The target is a DUF4394 domain-containing protein from Planctomycetia, or possibly one domain of it: MATLTVQTSTFAGLNHTSAAASTADNFANDGRTFLLFTNANASARTLTIAANATSRPGFGSIATPATVVTLPGSATNGGLAVVGPFPTERFNDITTGRVSYTLDVATGMTVAAVKLASYL

The starting design is a 63-residue minibinder: SLSPKELHELLEEMMELYEEYREEFRKNGKLPPPPKIEFAGMKITLRVIPDENDEFILVFQIN

Predicted complex (target, then binder):
């Protein structure tokens, strides 16, 4: 399990750094953050993005289903996929402000978390 | 492959498309068809992955 460093892209561009994915990773999410995957495997991989869970006193947890995304294999444009954005109210852990995901198989996968700079 | 500036512009386009699709979904109760996108001379496949809480994720794949 890895906590991804979120890299910031500005209008000048970002020379981002990708790292080997693990089967379970997380990243800080501000609602303007994207995952950049490269799948070097011939086979597709399944990305499962956890939803937040909320609970109310006396009512237990109110669970929201995970989001399942198929990441195609390398024959599809070198296996590059850009996934996002991730609405914070849907995907952020309430306590940490992070999004968690899993991959069915992490071998041959690289990932970067990249956010857009704010231009207020 | 995408240059750093081209990638930034792609991500900005993804944000704009997300907001447009969110507005259309809120208004009409269904997602519009994915547009055909060509970026930096490359064809991009847009997939819209719906989920149960009137939310979705965009997936951009370079073809």
């Amino acid at each position: 399990m890895a906590t991804l460093t979120v890299q910031t892209s500005t209008f000048a561009g970002l020379n981002h750094t990708s790292a080997a994915a693990s089967t379970a990773d997380n990243f800080a999410n501000d609602g303007r953050t994207f995952l950049l995957f490269t799948n070097a495997n011939a086979s597709a991989r399944t990305l499962t993005i956890a939803a937040n869970a909320t609970s109310r006193p006396g009512f237990g947890s109110i669970a929201t289903p995970a989001t399942v995304v198929t990441l195609p294999g390398s024959a599809t444009n070198g296996g590059l996929a850009v996934v996002g954005p991730f609405p914070t109210e849907r995907f952020n852990d309430i306590t940490t402000g992070r999004v968690s995901y899993t991959l069915d198989v992490a071998t041959g996968m690289t990932v970067a978390a990249v956010k857009l700079a704010s231009y207020l | 492959s995408l240059s750093p500036k081209e990638l930034h512009e792609l991500l900005e386009e993804m944000m704009e498309l997300y907001e447009e699709y969110r507005e259309e979904f809120r208004k009409n109760g269904k997602l519009p068809p994915p547009p055909k996108i060509e970026f930096a001379g490359m064809k991009i496949t847009l997939r819209v992955i719906p989920d149960e809480n009137d939310e979705f994720i965009l997936v951009f794949q370079i073809n």

All structures and outcomes here are computed, not measured in an assay. The binder's first helix lays Leu11, Met14 and Met15 against a greasy target patch including Phe34, Val82 and Leu116. Its third strand pairs with the target's backbone at Val82 and Gly84, and a loop approaches the target's Arg90. Each variant is made from the incumbent, the best design so far.

Suppose the binder had threonine in place of Asn28 and valine in place of Leu31. Would that be an upgrade? No, predicted binding is a wash. These helix and loop positions have no steady hold on the target before or after, which may explain the indifference.

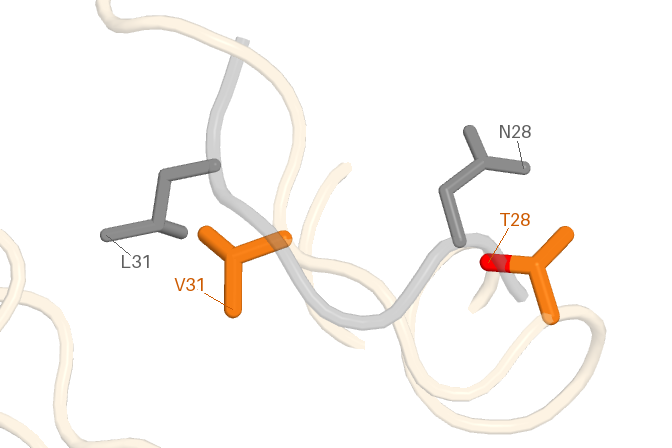
Thr28 and Val31, with no target residue near enough to draw; close-ups show old side chains gray, new ones orange and target residues blue. The close-ups each come from a single predicted structure, whose polar contacts are dashed; the discussion ignores those that don't recur across predictions.

Say we put methionine in place of Pro4 and threonine in place of His8. Gain, loss, or no real change? A predicted loss. In the first helix, Met4 adds a backbone hydrogen bond to the target's Leu14. Thr8 still bonds to the target's Ser9 but gives up histidine's contacts with Thr10, Phe11 and Leu116. The lost ring is the likelier cause, though neither change is tried alone.

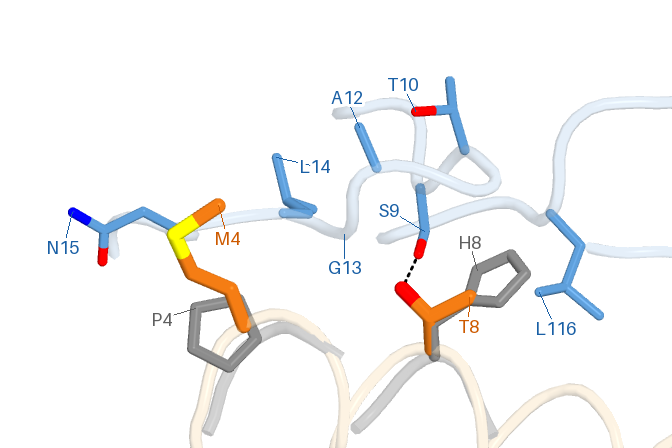
Met4 and Thr8 near the target's Ser9, Thr10, Leu14 and Leu116.

Assuming a variant with isoleucine in place of Lys5 were built, would it beat the incumbent? Probably not; they are predicted to be even. Lysine rests against the target's Ala12, while isoleucine only grazes that loop, so this helix position seems to contribute little.

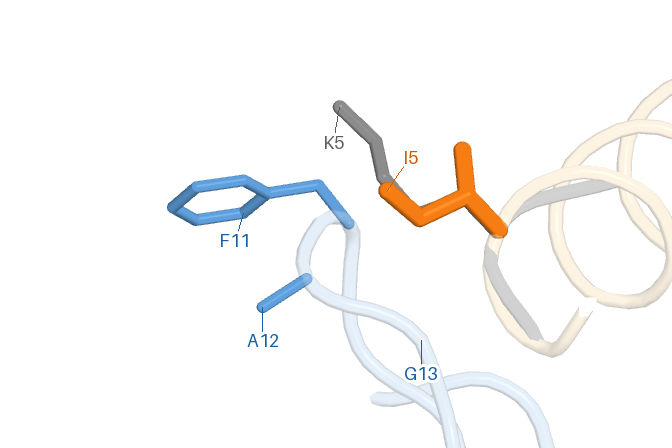
Ile5 beside the target's Phe11, Ala12 and Gly13.

Is the version with asparagine in place of Glu55 a better binder? No, they are computed to be on par. This loop residue loses its charge and trades the target's Arg90 for Pro87, apparently an even exchange.

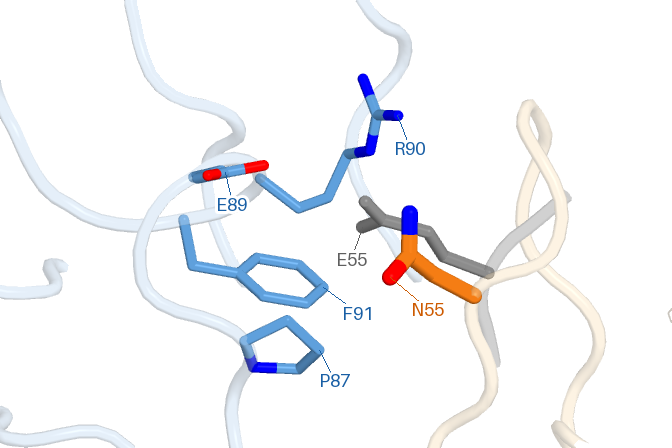
Asn55 near the target's Pro87, Glu89 and Arg90.

Suppose someone swapped in tyrosine in place of Ile57 and valine in place of Ile62. Would binding improve? No, the prediction is a draw. On the third strand, Tyr57 leaves the target's Phe86 and Phe91 but meets Val69 and hydrogen-bonds to Val68's backbone. The shorter Val62 loses the target's Leu80. Gains and losses may cancel.

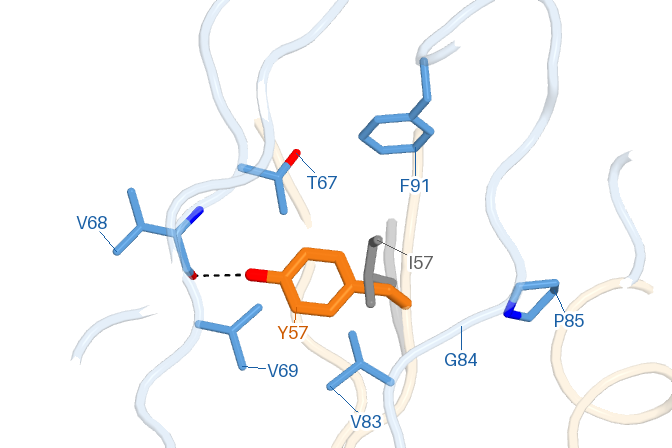
Tyr57 near the target's Thr67, Val68, Val69 and Phe91.

Say we engineered glutamate in place of Lys5 and phenylalanine in place of Leu58. Gain or loss? No real change is predicted. Despite its reversed charge, residue 5 still touches the target's Ala12. Residue 58 holds the target's Gly84 through its backbone, which phenylalanine does too.

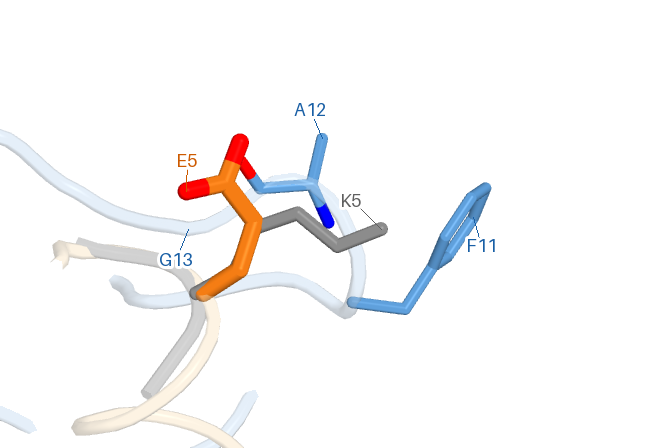
Glu5 beside the target's Phe11, Ala12 and Gly13.

Would a variant with arginine in place of Glu12 and glutamate in place of Asn63 beat the incumbent? Probably not; a tie is expected. Helix residue Arg12 keeps the target's Leu116 and hydrogen-bonds to Tyr119, while the terminal Glu63 gains a backbone bond to the target's Asn77. Bonds elsewhere disappear, including binder Asp51's to target Thr67, perhaps offsetting these additions.

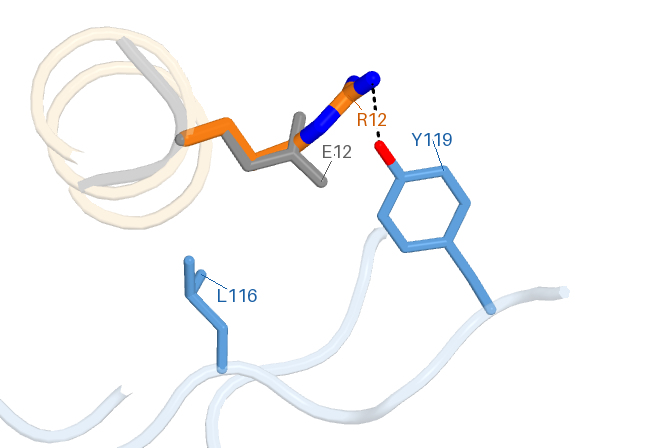
Arg12 with the target's Leu116 and Tyr119.

Is the binder better with arginine in place of Glu13 and isoleucine in place of Pro35? No, predicted binding is comparable. Neither the helix position nor the loop position steadily engages the target in either form, so their new chemistry probably goes unnoticed.

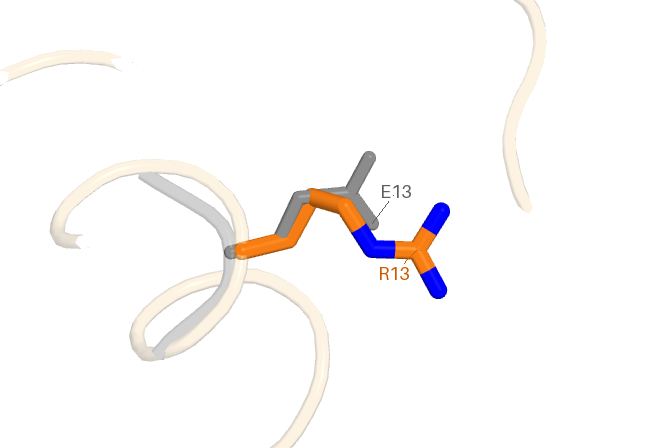
Arg13, with no target residue near enough to draw.

Suppose we tried histidine in place of Tyr18. Would that be an upgrade? Yes, a predicted upgrade, and this variant becomes the incumbent. Both rings lie against the target's Pro85 and Pro87, so the local contacts do not explain it. The smaller ring may let the binder settle differently: its Ile49 now also reaches the target's Thr67, and its Val59 reaches Val69.

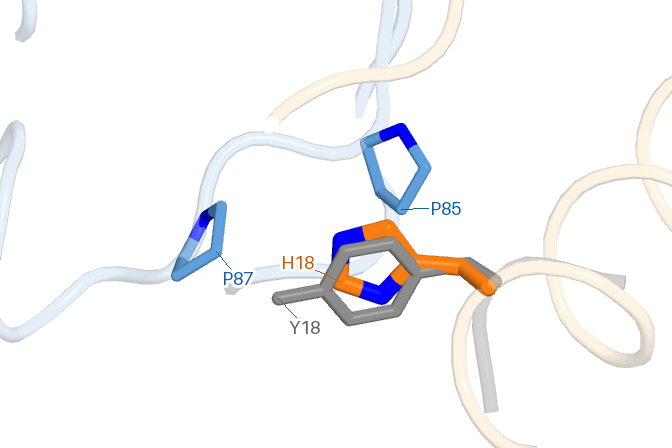
His18 against the target's Pro85 and Pro87.

Say we introduced arginine in place of Glu23 and glycine in place of Pro50. Gain, loss, or neither? A predicted gain, and both changes are carried forward. Helix residue 23 makes no steady target contact either way. In the loop, Gly50 gains a backbone hydrogen bond to the target's Arg90, joined by a salt bridge from binder Glu52 and a hydrogen bond from Asn53. Flexible glycine plausibly lets the loop gather around the arginine, though its effect is not isolated.

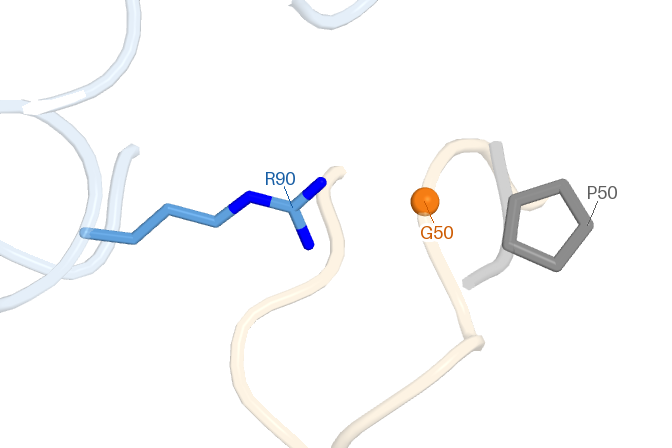
Gly50 with the target's Arg90.

Assuming tyrosine stood in place of Ile49, would the variant outdo the incumbent? Probably not; they are modelled as even. On the second strand, the ring keeps the target's Val69 and exchanges Thr67 for Val68, suggesting room for bulk. Binder Arg47 loses its hydrogen bond to the target's Thr70 backbone without evident net cost.

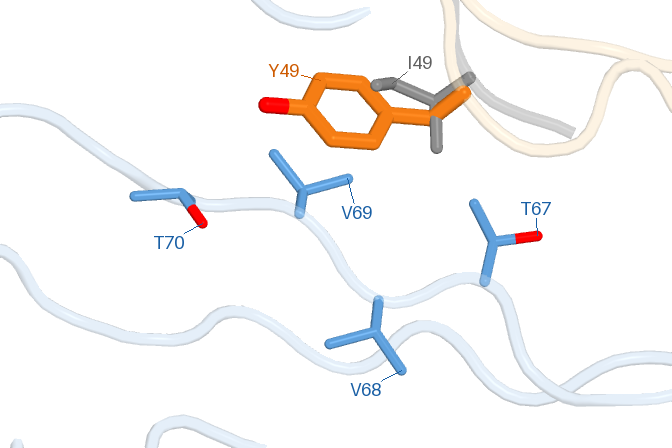
Tyr49 beside the target's Thr67 through Thr70.

Does aspartate in place of Glu52, with alanine in place of Val59, make a better binder? No, a far poorer one is predicted. The shorter Asp52 loses the salt bridge to the target's Arg90, although binder Glu55 forms one instead. On the third strand, Ala59 only skims the target's Val69 and Val83, which valine covered. Either shortening could be responsible.

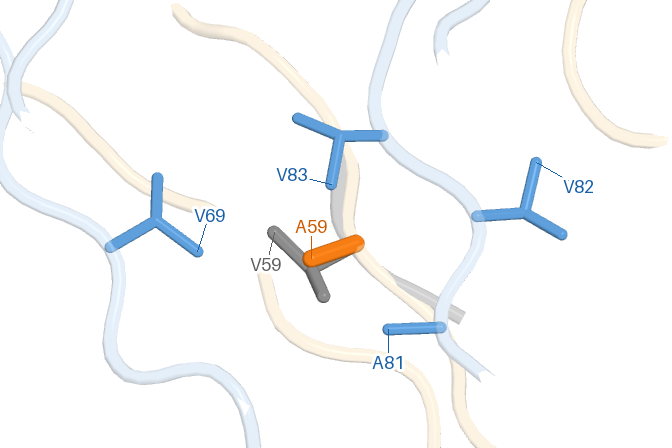
Ala59 near the target's Val69, Val82 and Val83.

Suppose someone put lysine in place of Arg47 and lysine in place of Leu58. Would that be an upgrade? No, a large predicted downgrade. On the second strand, Lys47 keeps the charge but loses the bond to the target's Thr70. The binder shifts, and its Phe60 pairs with the target's Gly84 instead of residue 58. The strand pairing appears to slip, and either change might trigger that.

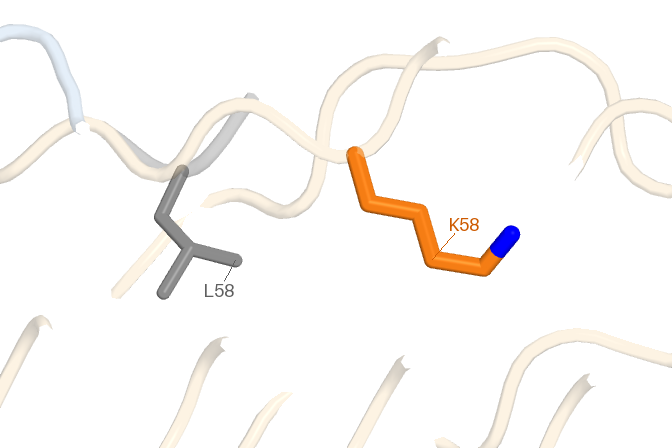
Lys58, with the old binder overlaid on the new pose and no target residue near enough to draw.

Say we engineered methionine in place of Glu12 and alanine in place of Arg47. Gain or loss? A heavy predicted loss. Met12 still touches the target's Leu116, but Ala47 cannot reach Thr70, and the binder's Gly50, Glu52 and Asn53 all lose their bonds to the target's Arg90. Since the Tyr49 variant tolerates losing the Thr70 bond, Arg47 may also help organize the nearby loop.

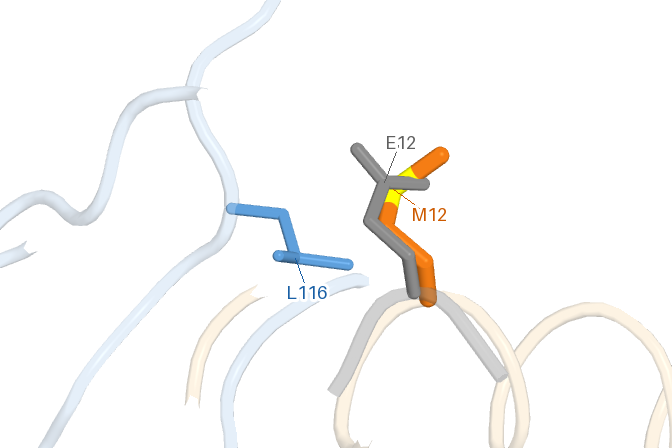
Met12 against the target's Leu116.

Would a variant with serine in place of Val59 and aspartate in place of Asn63 beat the incumbent? Probably not; it is expected to fall far short. Residue 63 only brushes the target in either form. Small, polar Ser59 loses the target's Val69 and scarcely reaches Val83, suggesting, as with alanine, that this spot needs hydrophobic bulk.

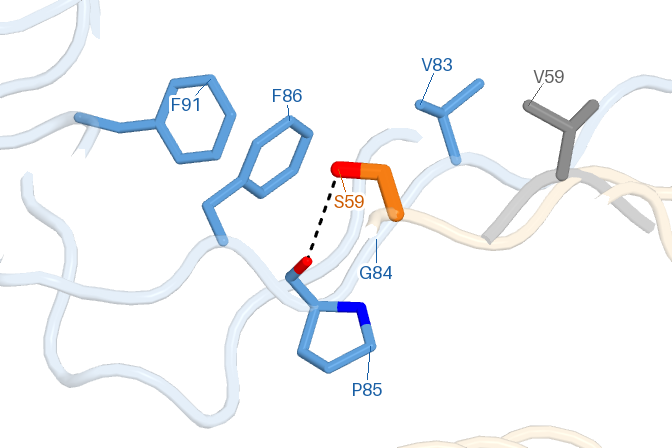
Ser59 near the target's Val83 and Phe91, with the old binder overlaid on the new pose.

Is the version with asparagine in place of Glu55 and valine in place of Ile57 a better binder? No, it is predicted to be poorer. Asn55 removes a like charge near the target's Glu89 but loses a backbone bond to Arg90, which binder Gly50 and Glu52 also release. Val57 keeps the target's Phe86 and Phe91 but loses Thr67. Asn55 was neutral before the loop changed, so either residue could be at fault here.

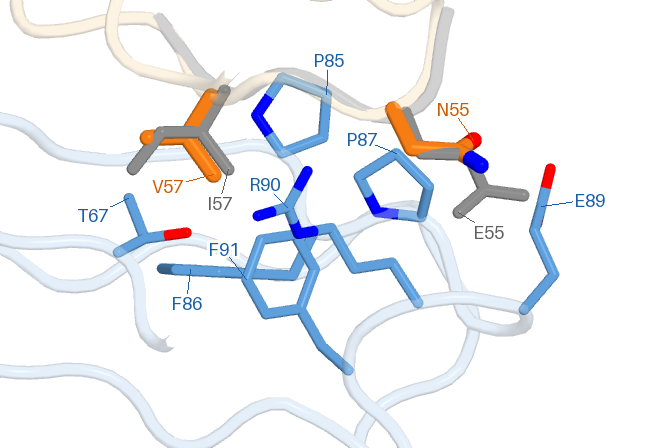
Asn55 and Val57 near the target's Thr67, Phe86, Glu89, Arg90 and Phe91.

The best design overall has histidine in place of Tyr18, arginine in place of Glu23 and glycine in place of Pro50. It is predicted to bind far better than the start, with a confidently modelled interface: SLSPKELHELLEEMMELHEEYRREFRKNGKLPPPPKIEFAGMKITLRVIGDENDEFILVFQIN

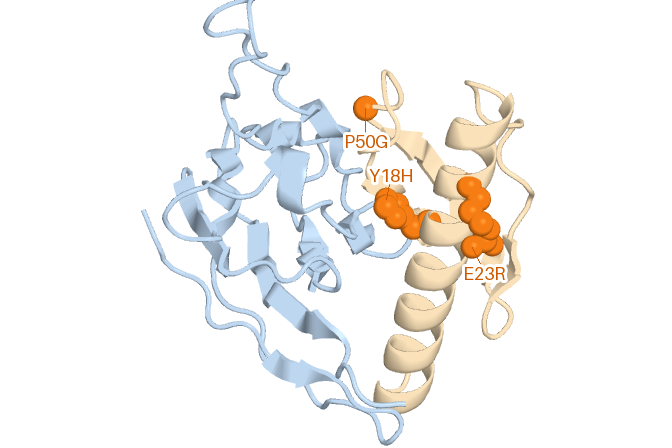
The final complex, target pale blue and binder pale orange, with changed side chains as orange spheres.

What does this target want from a binder? The predictions favor a helix with histidine at 8 against the target's Ser9 to Phe11, and histidine over tyrosine at 18 against its prolines. The best design also keeps greasy side chains at 11, 14 and 15, which no variant tests. Along the third strand, the predictions favor backbone pairing through binder residues 58 and 60, flanked by hydrophobic bulk such as Ile57 and Val59. They also favor Arg47, and a loop with Gly50, Glu52 and Asn53 closing around the target's Arg90.

Binder positions 5, 13, 28, 31 and 35 appear tolerant. The changes to avoid, each tried only alongside another, are shrinking His8, Ile57 or Val59, replacing Arg47, shortening Glu52 and putting lysine at 58. Every variant that loosens the loop's hold on the target's Arg90 after Gly50 arrives is predicted to bind worse.